The target was a bacterial protein containing a DUF4440 domain. Its binding site spanned exposed strands, adjoining loops and parts of nearby helices.

Target sequence: MLATTPLEAVKELDDALERGDLEAVLSFYEDDAVVVVEPGRLARGKKDLGEFFTYLFTLTPSARQIKTRVIEAGNIALFISKWVFSGFDGNGQPISREAIATCVFRKNADEKWRLVIDNSFGPAILETTDP

Starting minibinder: MTLVEQFREMIERLEGAEPSEREELRRESRALRDAAFARGGKLSPEEGAVVMEFLRVYREILA

The predicted pose of the binder on its target:
Amino acid sequence: MLATTPLEAVKELDDALERGDLEAVLSFYEDDAVVVVEPGRLARGKKDLGEFFTYLFTLTPSARQIKTRVIEAGNIALFISKWVFSGFDGNGQPISREAIATCVFRKNADEKWRLVIDNSFGPAILETTDP
Amino acid sequence: MTLVEQFREMIERLEGAEPSEREELRRESRALRDAAFARGGKLSPEEGAVVMEFLRVYREILA
Repeated sequence: MLATTPLEAVKELDDALERGDLEAVLSFYEDDAVVVVEPGRLARGKKDLGEFFTYLFTLTPSARQIKTRVIEAGNIALFISKWVFSGFDGNGQPISREAIATCVFRKNADEKWRLVIDNSFGPAILETTDP
Repeated sequence: MTLVEQFREMIERLEGAEPSEREELRRESRALRDAAFARGGKLSPEEGAVVMEFLRVYREILA
């Protein structure tokens, strides 16, 4: 069961996210991976990612992939997904957000796919914040 | 049962849980969480408060 595809990696990552398993979540990222934490803000490298995911776990997060496409070119893959984030804010209100993710995976020498760029906001990062 | 009553009951079950009950309680807790999302609309302050308590207990016992 070694041919984890990028999609299989996302499914396992989503499960790890939901159960709050920081070590498992981070294992799906390259050491110098970049995560878009919100449009215009990046977390870079395992330390910053660890802080981000520790915060994210306080929201009791869940991710659901609605529709996915993967384009593989050798050891690089472009992952595009319509997905929903779900969680709870600090007042216990349920929150959810639908987005289009555009992420880059790399297959390493151990034959596993890991995220290099996790852009869960996709093209929305082109938008500027107005009033 | 109201949403508040459902969450309060689950909190009590979680706080009294034996190790052998944890798998079932994880499943039921997920279903209750999903029901809060499916309800739609804004939760009352009382509903939000009980959800926050549930999440805290869930993380301490099942996470």

All structures and binding effects here were computed, so they are plausible estimates and not measurements. Each variant was built from and compared with the working design, the best binder up to that point.

## Variant 1

The binder mutations p.Ser44Val, p.Val51Tyr and p.Leu55Phe came together. Loop residue Ser44 had grazed target Gln93, while Val51 and Leu55 in helix 3 lay against target Phe88. The variant was predicted to underperform the starting design and was dropped. It had no reliable pose, perhaps because the larger rings crowded the interface.

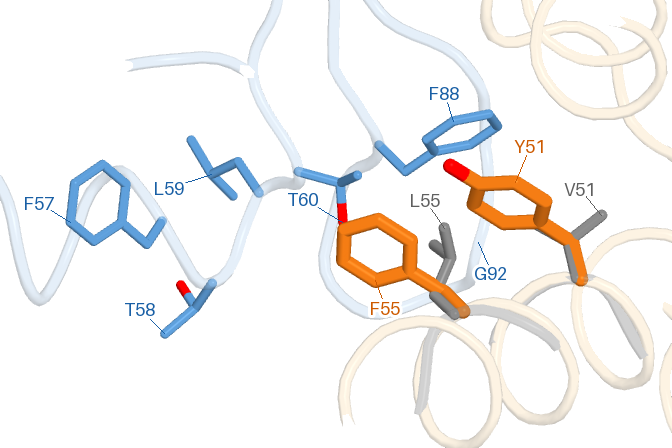
Mutations p.Leu55Phe and p.Val51Tyr overlaid on the earlier pose, with old side chains gray, new ones orange and target residues, including Thr60 and Phe88, blue. Here and below, any dashes link polar atoms that lie close in one sampled model; the text counts only contacts that most of the models share.

## Variant 2

Mutation p.Gly48Ala changed a helix 3 residue that had skimmed target Asn91 and Gly92. In silico, affinity rose greatly, and this became the working design. Ala48 itself made only faint contact, but binder Arg33 and Tyr58 gained hydrogen bonds to target Ser86 and Glu18, respectively. Alanine favors helices more than glycine does and may have steadied the binding face.

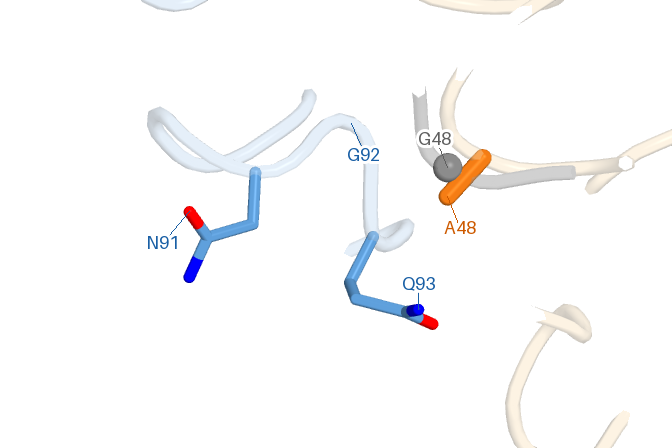
Mutation p.Gly48Ala beside target Asn91, Gly92 and Gln93.

## Variant 3

This variant combined p.Leu43Pro, p.Ala48Leu and p.Leu55Phe. In the binder's loop, Leu43 had touched target Pro94 and formed a backbone hydrogen bond to target Gln93. Predicted affinity fell far below that of the working design. No dependable complex emerged. Proline lacks an amide hydrogen and restricts the backbone, so it may have disrupted that bond, though the other mutations could also have been responsible.

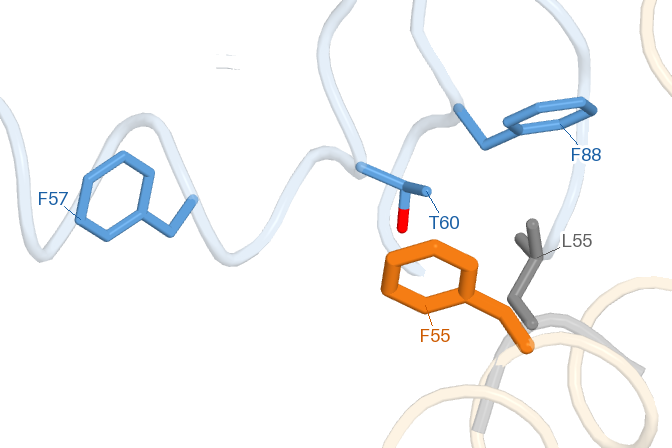
Mutation p.Leu55Phe overlaid on the earlier pose, near target Thr60 and Phe88.

## Variant 4

Mutations p.Arg33Ala and p.Leu43Gln altered helix 2 and the loop. Arg33 had rested on target Phe88 and hydrogen-bonded to target Thr60 and Ser86. The pair was predicted to make the binder far less potent. Its placement became uncertain, plausibly because both positions lost nonpolar packing.

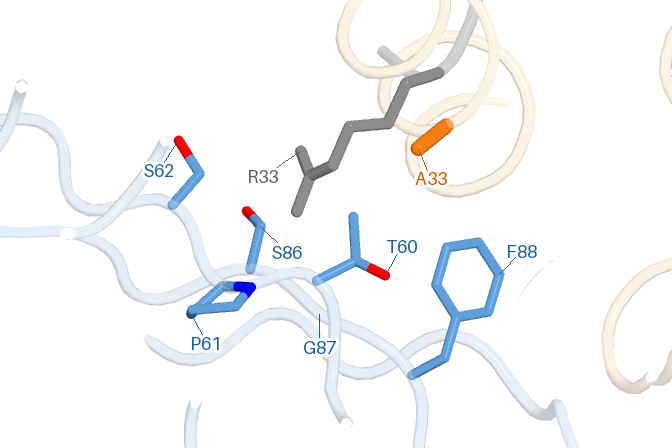
Mutation p.Arg33Ala near target Thr60, Ser86 and Phe88.

## Variant 5

Mutation p.Tyr58Asn replaced a helix 3 residue that had leaned on target Thr60 and hydrogen-bonded to target Glu18. In this binder, it reduced modelled binding. Asn58, probably too short to reach, held no lasting contact, and binder Ala36, Arg59 and Leu62 also lost contacts.

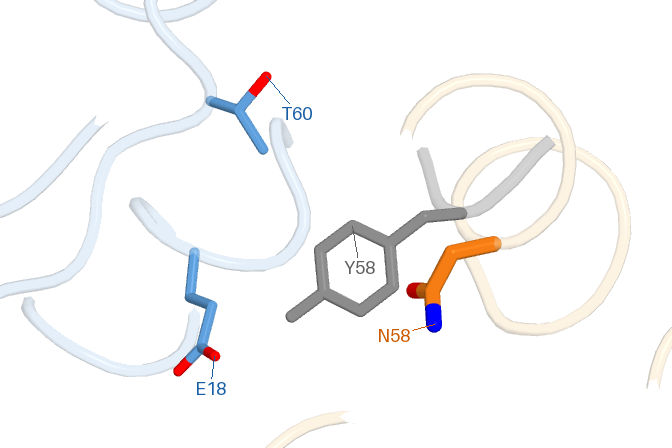
Mutation p.Tyr58Asn near target Glu18 and Thr60.

## Variant 6

Mutations p.Arg33Lys, p.Val51Thr and p.Leu55Glu all replaced residues touching target Phe88. They were expected to weaken binding severely. No trustworthy pose resulted, possibly because polar or charged groups were poor partners for that aromatic ring.

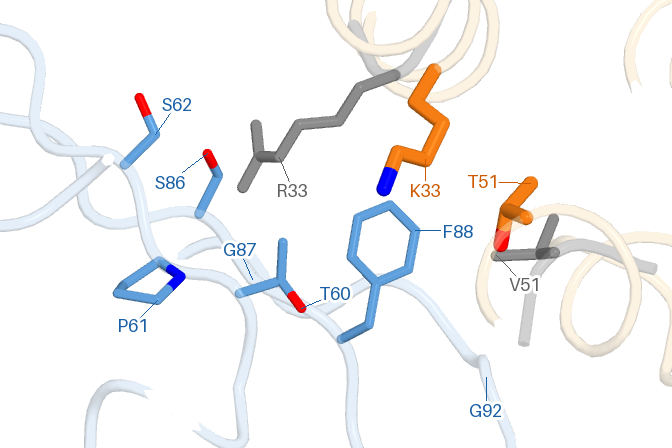
Mutations p.Arg33Lys and p.Val51Thr overlaid on the earlier pose, near target Thr60, Ser86 and Phe88.

## Variant 7

Next came p.Arg30Lys, p.Phe37His and p.Leu55Ser. In helix 2, Arg30 had formed a salt bridge with target Glu18, and Phe37 had covered target Ser86, Gly87, Phe88 and Pro94. The set was predicted to trail the working design by a wide margin. The binder could not be placed reliably, perhaps because histidine and serine offered too little hydrophobic surface.

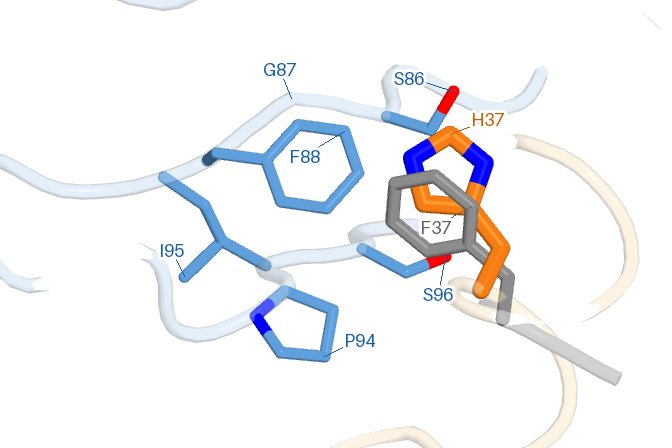
Mutation p.Phe37His overlaid on the earlier pose, near target Phe88 and Pro94.

## Variant 8

Mutations p.Arg33Val and p.Phe37Ile replaced helix 2 partners of target Ser86 and Phe88. In silico, they lowered affinity. Val33 touched target Thr60 and Phe88 without arginine's hydrogen bonds, and Ile37 no longer reached that ring. These beta-branched side chains may have been too short or rigid.

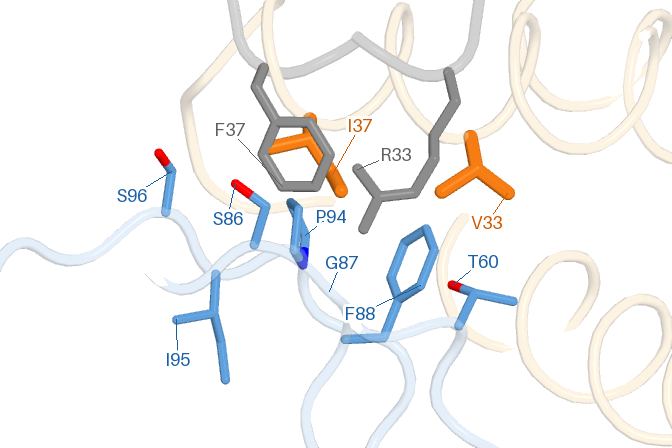
Mutations p.Phe37Ile and p.Arg33Val near target Thr60, Phe88 and Pro94.

## Variant 9

This variant carried p.Arg30Gln, p.Phe37Ser and p.Leu55Phe, at positions that had engaged target Glu18, Pro94 and Thr60, among others. Computed affinity dropped steeply. No clear binding mode remained. Losing the salt bridge or the large side chain at position 37 could have contributed.

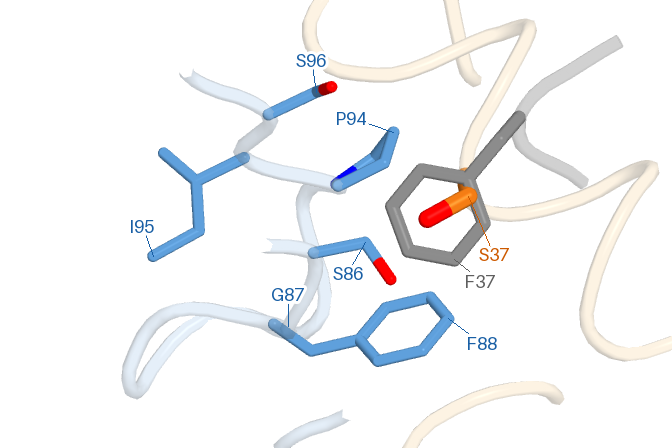
Mutation p.Phe37Ser overlaid on the earlier pose, near target Phe88 and Pro94.

## Variant 10

Mutations p.Leu55Asn and p.Leu62Phe both lay in helix 3. Leu55 had contacted target Thr60 and Phe88, and Leu62 target Glu18 and Arg19. The pair was predicted to render the binder less potent. Asn55 kept its partners and hydrogen-bonded to target Thr60, but Phe62 only brushed target Arg19. Binder Arg33, Tyr58 and Arg59 lost hydrogen bonds, which may have outweighed a new salt bridge from binder Arg26 to target Glu18.

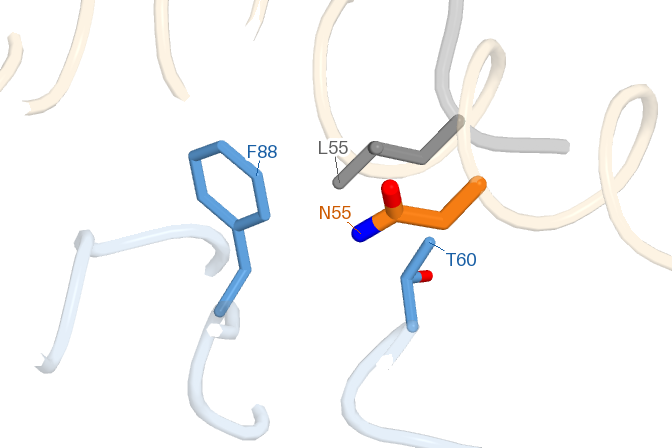
Mutation p.Leu55Asn beside target Thr60 and Phe88.

## Variant 11

Here p.Arg33Met and p.Phe37Met, both facing target Phe88, joined p.Ala63Met at the binder's C terminus, where alanine had scarcely reached target Arg19. Together they boosted modelled binding and entered the working design.

Met33 lay against target Thr60 and Phe88, Met37 kept phenylalanine's partners and added target Ile95, and Met63 reached target Arg19, Phe57 and Thr60. Binder Arg30 gained hydrogen bonds to the target backbone at Thr60 and Pro61. Long, flexible nonpolar chains probably fitted this surface well, although no single mutation could be credited.

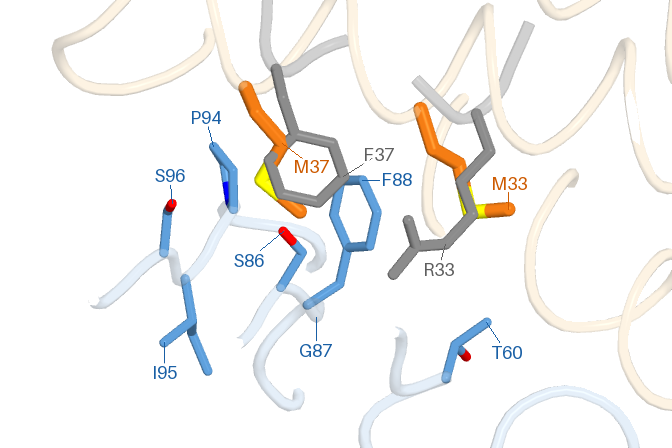
Mutations p.Phe37Met and p.Arg33Met near target Thr60, Phe88, Pro94 and Ile95.

## Variant 12

Mutations p.Met33Phe and p.Tyr58Gly replaced residues that had both rested on target Thr60. They were expected to weaken binding greatly. The pose became unreliable. A rigid ring might have fitted poorly at position 33, while glycine removed a contacting side chain and could have loosened helix 3.

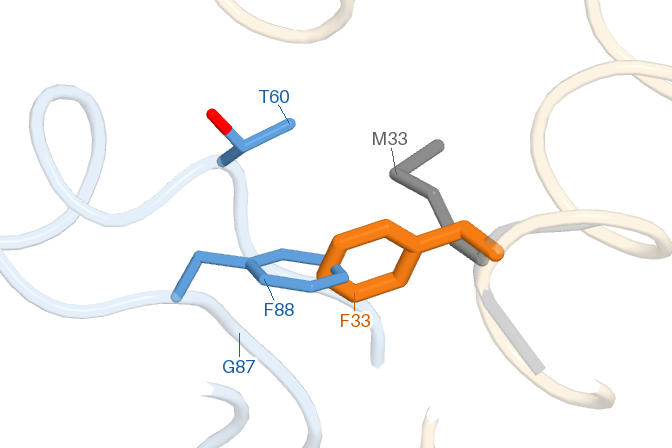
Mutation p.Met33Phe overlaid on the earlier pose, near target Thr60 and Phe88.

## Variant 13

This variant combined p.Met37Leu, p.Met52Arg and p.Met63Ala. Met37 had spanned the target strands, Met52 in helix 3 had touched target Asn91 and Gly92, and Met63 had covered the patch around target Phe57. Predicted binding fell far short of the working design's. Arg52 hydrogen-bonded to the backbone of target Asn91, but Leu37 retained only target Pro94 and Ile95, and Ala63 had no stable contact. Lost packing was the likeliest cause.

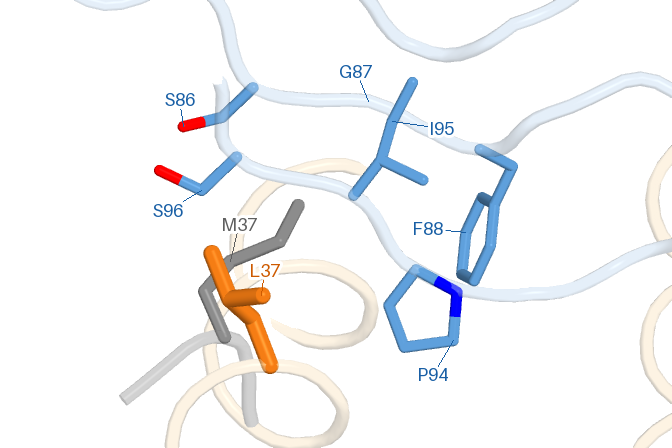
Mutation p.Met37Leu near target Phe88, Pro94 and Ile95.

## Variant 14

Mutation p.Met52Gln alone changed the residue beside target Asn91 and Gly92. In silico, affinity stayed about level, and the working design kept methionine. Gln52 still touched target Asn91 and hydrogen-bonded to the backbone of target Gly90, suggesting that this loop tolerated a polar partner.

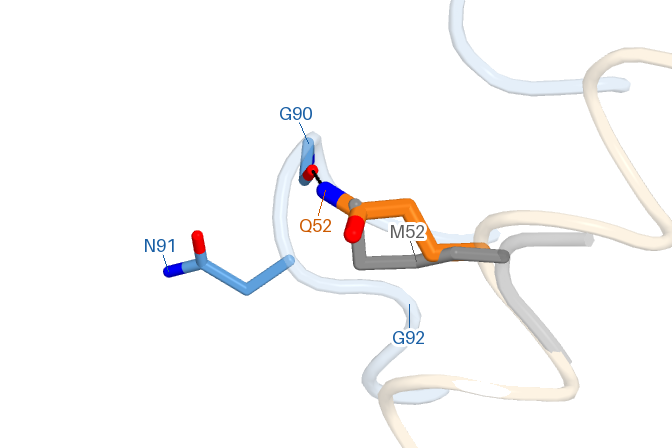
Mutation p.Met52Gln beside target Gly90, Asn91 and Gly92.

## Variant 15

Mutation p.Arg59Asn shortened a helix 3 side chain that had hydrogen-bonded to target Thr60. For this variant, predicted affinity fell sharply. No convincing pose remained, suggesting that asparagine lacked the necessary reach or positive charge.

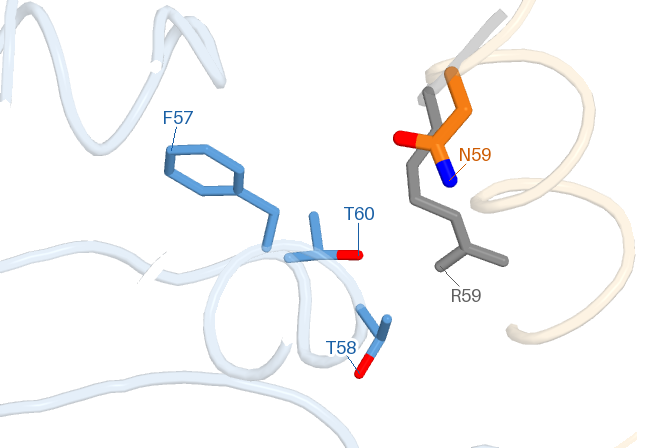
Mutation p.Arg59Asn overlaid on the earlier pose, near target Phe57, Thr58 and Thr60.

## Variant 16

Mutations p.Ala36Val and p.Met52Arg were paired. Ala36 in helix 2 had only grazed target Pro94, while Met52 lay against target Asn91 and Gly92. The pair was predicted to make the binder more potent and was carried forward. Val36 nestled against target Phe88 and Pro94, and Arg52 touched target Asn91, although binder Met37 lost target Ile95 and binder Arg30 lost its bond to target Thr60. Valine may have filled a small gap, but neither mutation was tested alone.

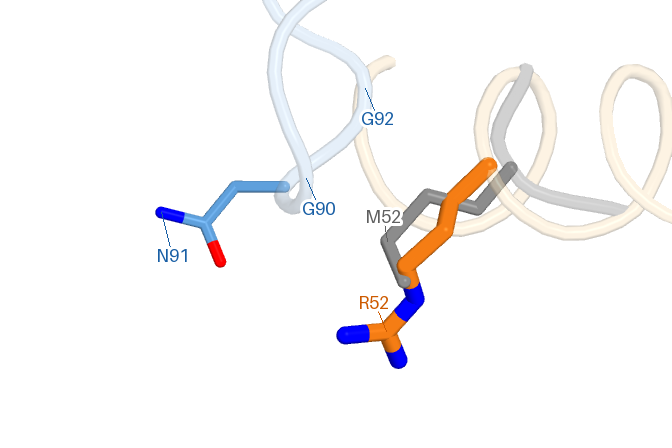
Mutation p.Met52Arg beside target Gly90, Asn91 and Gly92.

## Variant 17

Mutation p.Arg59Glu reversed the charge of a residue that by then hydrogen-bonded to target Thr60 and the backbone of target Thr58. It greatly reduced modelled binding. Glu59 found no steady partner, probably because its shorter, acidic side chain could not donate those bonds.

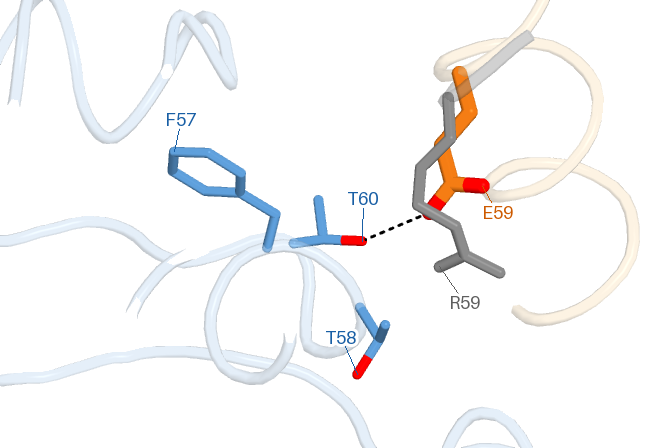
Mutation p.Arg59Glu near target Phe57, Thr58 and Thr60.

## The resulting design

Variant 16 was the best overall, with predicted binding far better than the start's. It carried p.Arg33Met, p.Ala36Val, p.Phe37Met, p.Gly48Ala, p.Met52Arg and p.Ala63Met.

Final sequence: MTLVEQFREMIERLEGAEPSEREELRRESRALMDAVMARGGKLSPEEAAVVREFLRVYREILM

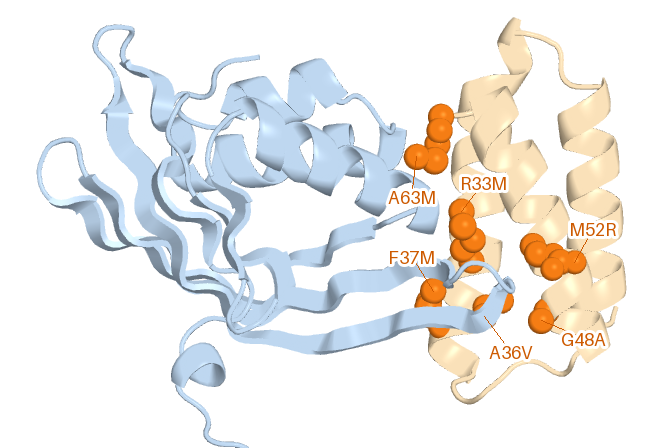
The final complex, with the target pale blue, the binder pale orange and side chains differing from the start as orange spheres.

The predictions favored nonpolar cover over target Thr60, Phe88 and Pro94, supplied by binder Met33, Val36, Met37, Leu43, Val51 and Leu55, with Met63 extending it toward target Phe57. Around this patch, binder Arg30 paired with target Glu18, and the backbone of binder Leu43 bonded to target Gln93. Single mutations gave the clearest evidence: the binder did better with alanine than glycine at 48, with tyrosine's ring at 58 and with arginine's long hydrogen-bond donor at 59, while position 52 tolerated a polar residue.

The predictions disfavored shortening Tyr58 or Arg59, or making position 59 acidic. Less certainly, because these mutations came in combinations, they also argued against proline at 43, polar or branched aliphatic residues at 37, aromatic rings at 33, and either aromatic or polar replacements at 51 and 55.